Client: The target is a bacterial Rrf2 family transcriptional regulator, with this sequence: MDVIRRNTDYAVRLMVHLAKHYGNGPASTRASATKEHVPYQLACKLMQKLNNAKLVTSCMGPKGGFVLATAPSKISLLDIVEVIQGPVNLNRCLMSEDICPQQTNCAVRGKLAILQKNINSGIAAITLDELSQKGPKNKLVRNTKRRKQ

The starting nanobody, numbered sequentially along its chain, is: QVQLQESGGGTVQPGGSLKLSCSAAPEIADRIRTYGWFRQAPGQEREFVAGIRWYLGSTYYADSVKGRFTISRDNAMNAVYLQMNSVKAEDTAVYYCAARKLYAELLKPEDADYWGQGTQVTVSS

Computed backbone of the complex, before any changes:
């Protein structure tokens, strides 16, 4: 199961690009998309979603583009995920009480709600600054060449 | 509909203590990622006081209240508190609870998605 959808993965890459250039002026969407291998038209749509959520700010003029709205250390991976794909839910019972037939006393829903909070806390703890560091590479080996869109 | 509800305001002597509470309506509580307290004195603009990021509980404060005020949360009650200690005359204001749907810090009134109606705090002898 891909908790992080393909468009969200692209948005994270674009945000990492902006973070690496934080303080060095705006980055154009075309340059960011080229560097991060994101289709240009999709990068434009993702940057607009991020701008509407006030995670980035547009800058006008011939050297215009986007900058991060705040320091990379203050931007959470959870913000990017929820802006692009919405809240991450473990199952349908966590989406609303009306979906689960065992609403009030469902032990399964109760345990999954606790797990959901732990997952959200884990995602929230990852900052854009950390994602922009040149550190050890992800040790997990990817088993597929593409992600579901 | 009231989305955030403040309570605990009132009159307190200088140097005294007061605890404000804020609860979120159930229909919005799961969307909130950051809470903040703002205040507005007569003739002044609404200003940031304290904030808390929900999942990790990280707190941040205006310089004018650091060391005197403490923001905290109760996950079970979906509630946020502002403990005001060593209060001063300049702390007299209407205190507003605010909330944001993003995990980012809530420092500016325009970044709030939800507001309470406010509760009066008066520091007088």
């Amino acid at each position: 199961m891909d908790v992080i959808r393909r468009n969200t993965d692209y948005a994270v890459r674009l945000m990492v690009h902006l973070a690496k250039h934080y303080g060095n002026g705006p980055a154009s969407t075309r340059a960011s998309a080229t560097k991060e291998h994101v289709p240009y038209q999709l990068a434009c749509k993702l940057m607009q979603k991020l701008n509407n959520a006030k995670l980035v700010t547009s800058c006008m003029g011939p050297k215009g583009g986007f900058v991060l709205a705040t320091a990379p250390s203050k931007i959470s991976l959870l913000d990017i995920v929820e802006v692009i794909q919405g809240p991450v839910n473990l199952n349908r019972c966590l989406m609303s009480e009306d979906i689960c037939p065992q609403q009030t006393n469902c032990a399964v829903r109760g345990k999954l709600a606790i797990l959901q909070k732990n997952i959200n806390s884990g995602i929230a703890a990852i900052t854009l600054d950390e994602l922009s560091q040149k550190g050890p590479k992800n040790k997990l080996v990817r088993n597929t060449k593409r992600r579901k869109q | 509909q009231v989305q955030l509800q403040e309570s605990g305001g009132g009159t307190v002597q200088p140097g005294g203590s007061l605890k404000l509470s804020c609860s979120a309506a159930p229909e919005i509580a799961d969307r909130i990622r950051t809470y903040g307290w703002f205040r507005q004195a007569p003739g002044q603009e609404r200003e940031f006081v304290a904030g808390i990021r929900w999942y990790l509980g990280s707190t941040y404060y205006a310089d004018s209240v650091k060391g005197r005020f403490t923001i905290s949360r109760d996950n079970a009650m979906n509630a946020v508190y502002l403990q005001m200690n060593s209060v001063k005359a300049e702390d007299t204001a209407v205190y507003y609870c605010a909330a944001r749907k993003l995990y980012a810090e809530l420092l500016k009134p325009e970044d709030a998605d939800y507001w309470g109606q406010g509760t009066q705090v008066t520091v007088s002898s």

Consultant: All the structures and changes in binding discussed here are predictions, not measurements.

Client: How does the nanobody fare with Y55W in CDR2 and L102G in CDR3?

Consultant: That mutant is predicted to bind worse. Originally, Tyr55 lies against the target's Leu78, Asn120, Ser121 and Ala124 and hydrogen-bonds to Asn120, while Leu102 rests on the target's Asp79. The mutant cannot be placed reliably, so its contacts are unknown. A bulkier ring or a lost leucine side chain could be responsible, and the starting design remains the incumbent.

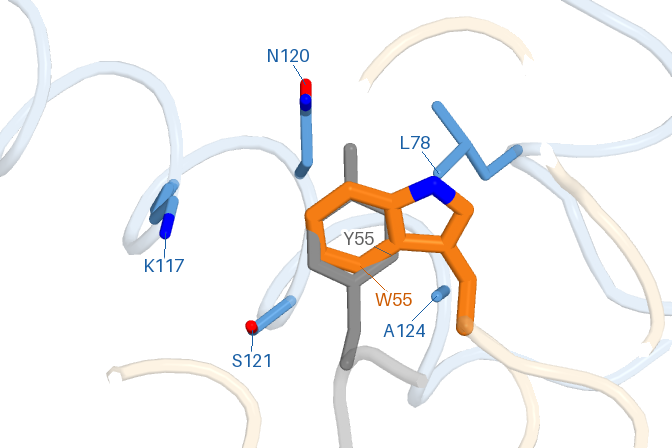
Y55W near the target's Leu78, Lys117, Asn120, Ser121 and Ala124, with the old side chain gray, the new one orange and target residues blue. Dashes in these pictures mark polar contacts in a single prediction; a bond that most other predictions lack is treated as absent in the text.

Client: What about A104V, in CDR3?

Consultant: It comes out ahead in the prediction and becomes the incumbent. Ala104 makes a backbone hydrogen bond to the target's Asp79, whereas valine brushes the target's Leu55, Thr70, Lys74 and Asp79. The binder's Glu105 also stops packing against Lys74. The branched side chain may fill a little spare room, though such light contacts don't fully explain the gain.

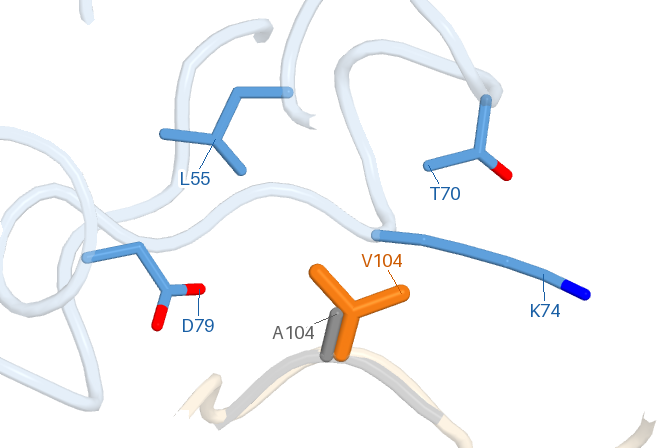
A104V with the target's Leu55, Thr70, Lys74 and Asp79.

Client: And Y55W by itself, on that background?

Consultant: Predicted binding is essentially unchanged, so Tyr55 stays. Tryptophan keeps contact with the target's Leu78, Asn120 and Ala124, reaches Lys117, and trades the hydrogen bond to Asn120 for a backbone one with Ser121. This helical surface seems to accept either ring. That casts suspicion on L102G in the first mutant, although the backgrounds differ.

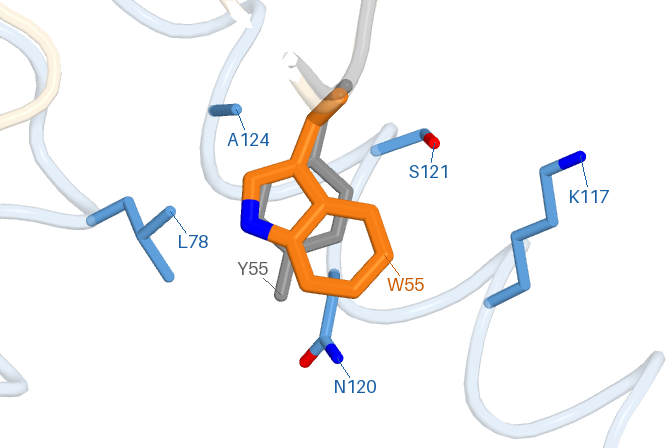
Y55W beside the target's Leu78, Lys117, Asn120, Ser121 and Ala124.

Client: What does Y103K do in CDR3?

Consultant: By the model, it is far less likely to bind, and it is dropped. Tyr103 sits against the target's Ser76 and Ala124, with a backbone hydrogen bond to Asp79. With lysine, no dependable arrangement of the complex emerges. The acidic Asp79 might seem a natural partner, but I infer that the side chain occupies a partly enclosed spot where shedding water from a charge is costly.

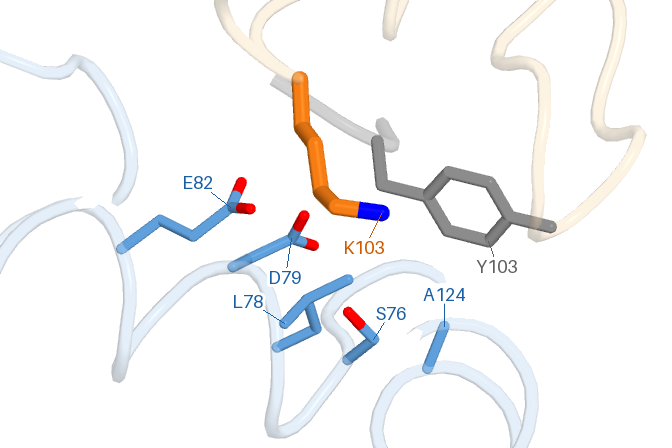
Y103K among the target's Ser76, Leu78, Asp79, Glu82 and Ala124.

Client: And Y103L, at the same position?

Consultant: Leucine is expected to enhance affinity, and it is carried forward. It preserves tyrosine's contacts with the target's Ser76 and Ala124 and the backbone bond to Asp79, while adding packing against Leu78 and Asp79. The binder's Leu56, in CDR2, now meets Ala124 too. A compact hydrophobic side chain probably nestles here more closely than a long, flat ring.

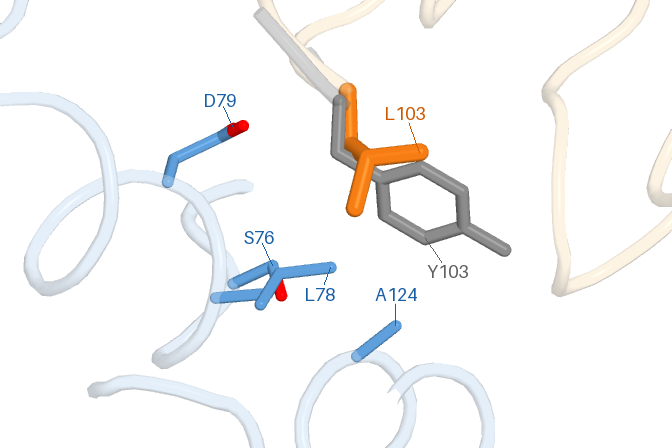
Y103L with the target's Ser76, Leu78, Asp79 and Ala124.

Client: How does V104I compare?

Consultant: It is level with the incumbent by the score, so valine is kept. In the incumbent, Val104 shows the backbone hydrogen bond to the target's Asp79 seen earlier with alanine, while isoleucine leans on the target's Thr70 instead. The extra carbon apparently fits but brings no net benefit.

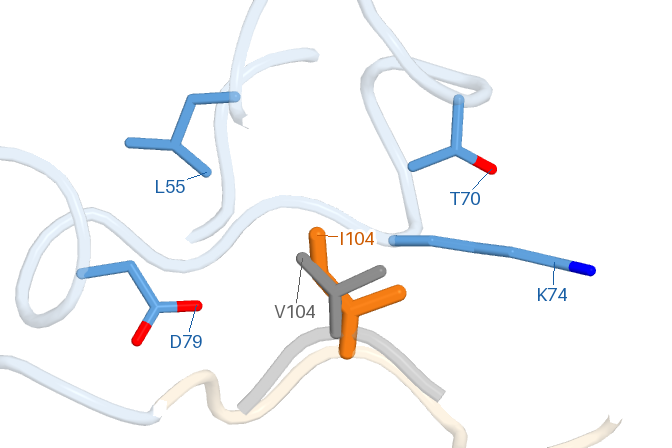
V104I near the target's Leu55, Thr70, Lys74 and Asp79.

Client: Over in CDR1, what happens with R33Y?

Consultant: The mutant falls far behind in the prediction and is set aside. Arg33 forms a salt bridge with Glu82, on a target helix. Tyrosine hydrogen-bonds to Glu82 and touches both it and Leu78, but has no charge to offer. Elsewhere, the binder's Tyr55 gains a backbone bond with Ser121 but loses Ala124, and its Leu103 no longer packs against Asp79. A neutral hydrogen bond looks like a poor substitute for the ion pair, and the ring may unsettle neighbouring contacts.

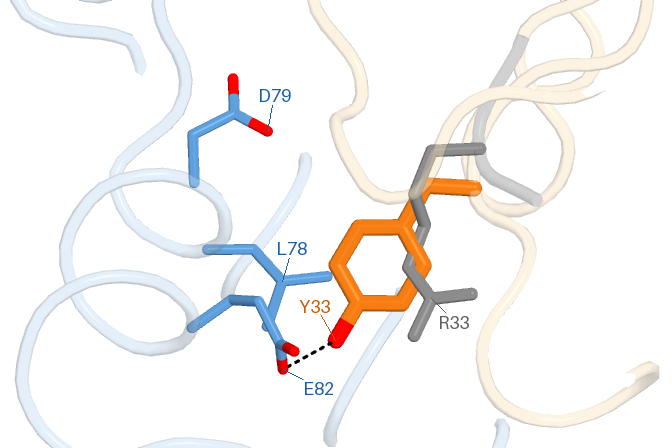
R33Y facing the target's Leu78, Asp79 and Glu82.

Client: What about K101R together with D113L, both in CDR3?

Consultant: The pair is predicted to bind better, and both mutations join the incumbent. Neither original residue has a lasting contact with the target. Afterwards, Arg101 only grazes the target's Asp79, Leu113 still has no consistent partner, and the binder's Arg31 in CDR1 settles against the target's Pro87. These contacts explain little. A change in loop shape, or one less negative charge on a binder facing acidic residues, might help, but neither mutation can be credited alone.

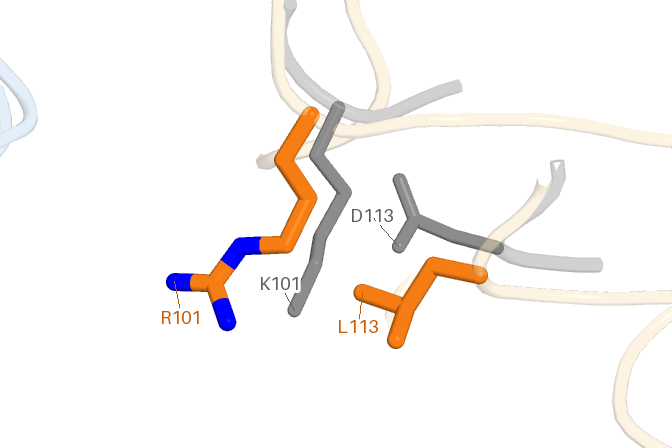
K101R and D113L, with no target residue near enough to be drawn.

Client: And R100Q with L103N?

Consultant: Those are expected to reduce affinity sharply, so neither is adopted. In the incumbent, Arg100 in CDR3 skims the target's Lys54, and Leu103 fits among its Ser76, Leu78, Asp79 and Ala124. The mutant's position on the target is too uncertain to read contacts from. Asparagine is close to leucine in size but polar, which would plausibly suit that site badly, though losing Arg100 may matter as well.

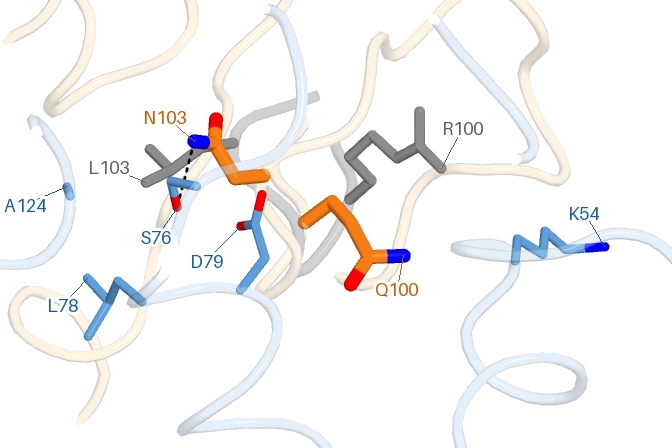
R100Q and L103N with the target's Lys54, Ser76, Leu78, Asp79 and Ala124.

Client: What does the prediction say about R33K?

Consultant: Lysine is inferior by the score, and Arg33 stays. Both residues form a salt bridge with the target's Glu82, so the contacts don't account for the difference. Arginine's longer reach and flat guanidinium group may engage the carboxylate better. Taken with the larger loss for tyrosine, this suggests that both charge and geometry count.

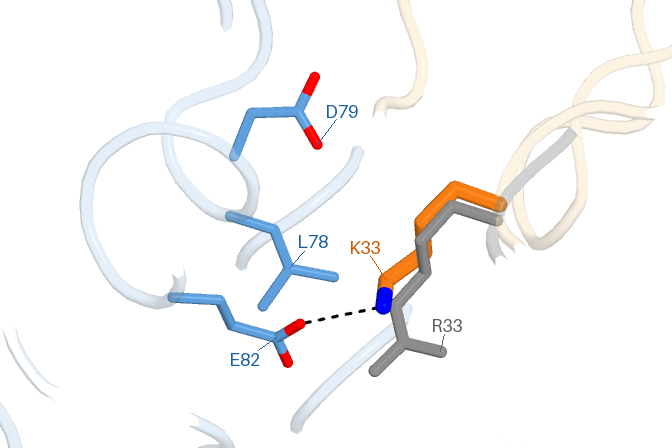
R33K beside the target's Leu78, Asp79 and Glu82.

Client: How about L102A?

Consultant: The model makes it less likely to bind, leaving the incumbent in place. Leu102 rests against the target's Leu55 and Asp79, which alanine can hardly reach. The binder's Arg100 picks up a hydrogen bond to the backbone of the target's Ala53, but that seemingly doesn't repay the lost packing. This fits the earlier suspicion about glycine here.

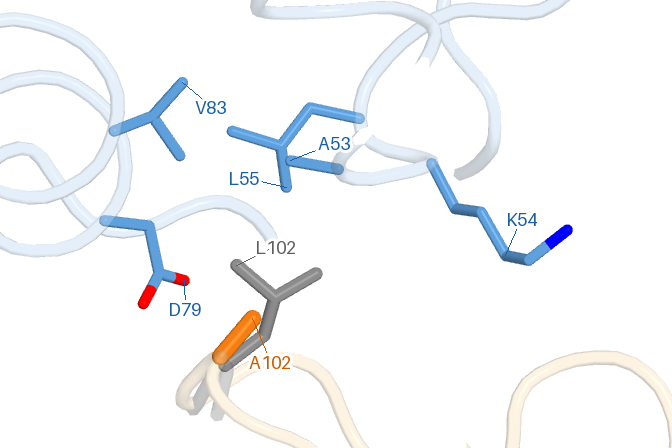
L102A near the target's Ala53, Lys54, Leu55, Asp79 and Val83.

Client: And L102F?

Consultant: It is predicted to bind much worse, so leucine is retained. Phenylalanine keeps contact with the target's Asp79, but leaves Leu55 for Ala53 and Val83. The binder's Asp111 also gains a salt bridge with the target's Lys54. Those additions don't explain the loss. My inference is that the rigid ring cannot sit where leucine does, and that this site needs a particular shape as well as hydrophobicity.

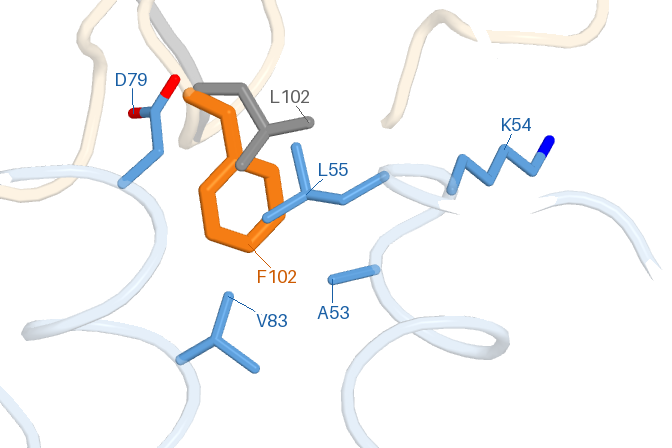
L102F with the target's Ala53, Lys54, Leu55, Asp79 and Val83.

Client: What comes of combining R101K and L103F?

Consultant: That mutant comes out well behind in the prediction and is not kept. Lys101 grazes the target's Asp79 as arginine does, and Phe103 reproduces leucine's contacts with Ser76, Leu78, Asp79 and Ala124, including the backbone bond. The binder's Glu105 regains packing against the target's Lys74, but the binder's Arg53 also comes close to that lysine, bringing two positive charges together. Repulsion, a ring at 103 or the return to lysine at 101 could each contribute, and this mutant cannot separate them.

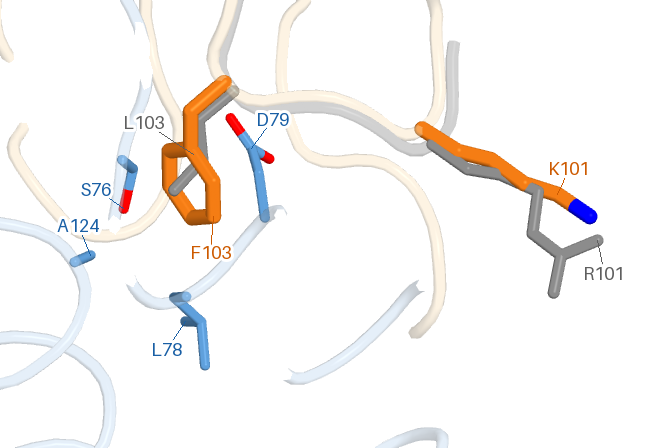
R101K and L103F with the target's Ser76, Leu78, Asp79 and Ala124.

Client: What about R100G with R101Y?

Consultant: A large drop in affinity is expected, and both arginines stay. In the incumbent they make only glancing contacts, Arg100 with the target's Lys54 and Arg101 with its Asp79. The mutant yields no trustworthy binding geometry. It removes two positive charges and introduces a flexible glycine, so it might weaken long-range attraction or loosen CDR3, but that is conjecture.

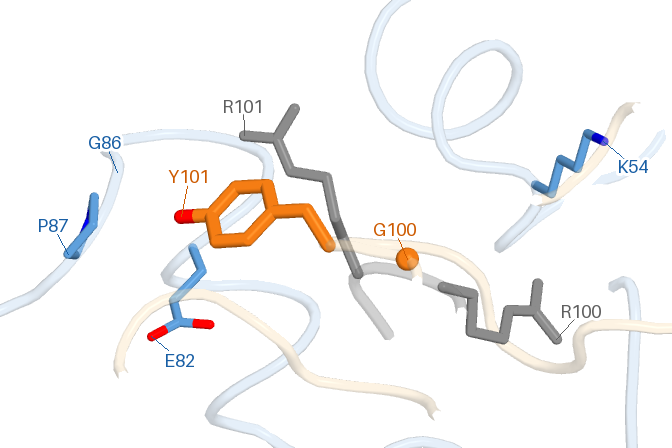
R100G and R101Y with the target's Lys54, Glu82, Gly86 and Pro87.

Client: And Y55F?

Consultant: Predicted affinity holds about steady, and the incumbent keeps its tyrosine. Phenylalanine still lies against the target's Leu78, Asn120 and Ser121, but gives up Ala124 and the hydrogen bond to Asn120. Since tryptophan is tolerated too, the aromatic surface probably matters more than the hydroxyl.

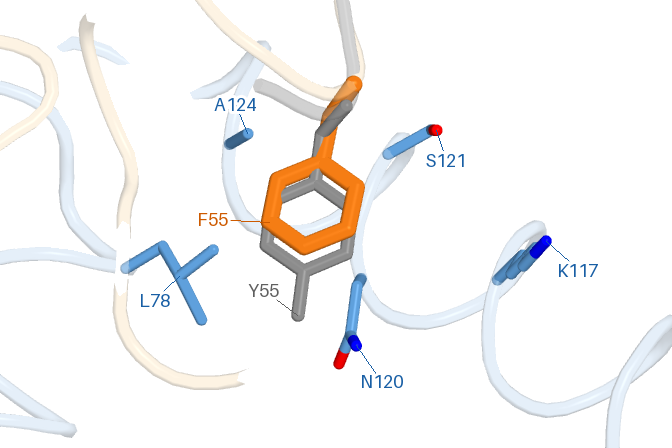
Y55F against the target's Leu78, Lys117, Asn120, Ser121 and Ala124.

Client: Which design is best overall?

Consultant: The one carrying K101R, Y103L, A104V and D113L, all in CDR3. It is predicted to bind far better than the starting nanobody, and its interface is modelled with confidence. Its sequence is: QVQLQESGGGTVQPGGSLKLSCSAAPEIADRIRTYGWFRQAPGQEREFVAGIRWYLGSTYYADSVKGRFTISRDNAMNAVYLQMNSVKAEDTAVYYCAARRLLVELLKPEDALYWGQGTQVTVSS

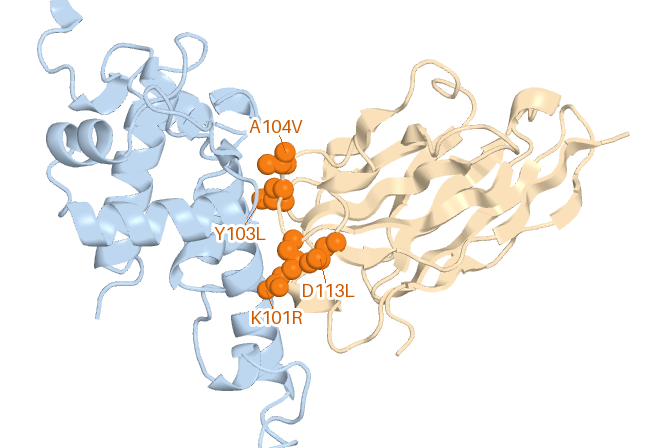
The whole final complex, with the target pale blue, the binder pale orange and the side chains that differ from the start as orange spheres.

Client: So what does this target want from a binder?

Consultant: The predictions favor close hydrophobic packing around the target's Leu78, Asp79 and Ala124, flanked by salt bridges. Leucine is the best residue tried at binder positions 102 and 103. The first covers the target's Leu55 and Asp79, and the second fits among Ser76, Leu78, Asp79 and Ala124 while its backbone bonds to Asp79. At 104, valine or isoleucine suits the space by the target's Thr70. In CDR2, any of the three aromatic residues tried serves at 55, with Leu56 resting on the target's Ala124 and Ala125.

For charge, they favor the binder's Arg33 opposite the target's Glu82. The binder's Glu105 also pairs with the target's Lys74, and its Glu110 makes a backbone hydrogen bond with Lys54, though neither position is varied. Arg100, Arg101 and Leu113 are worth keeping in the binder, with the caveat that none is tested alone.

The predictions argue against shrinking the binder's Leu102 or giving it a ring, replacing its Arg33 even with lysine, and putting lysine at 103. Asparagine and phenylalanine at 103 are suspect too, although each appears only alongside another mutation.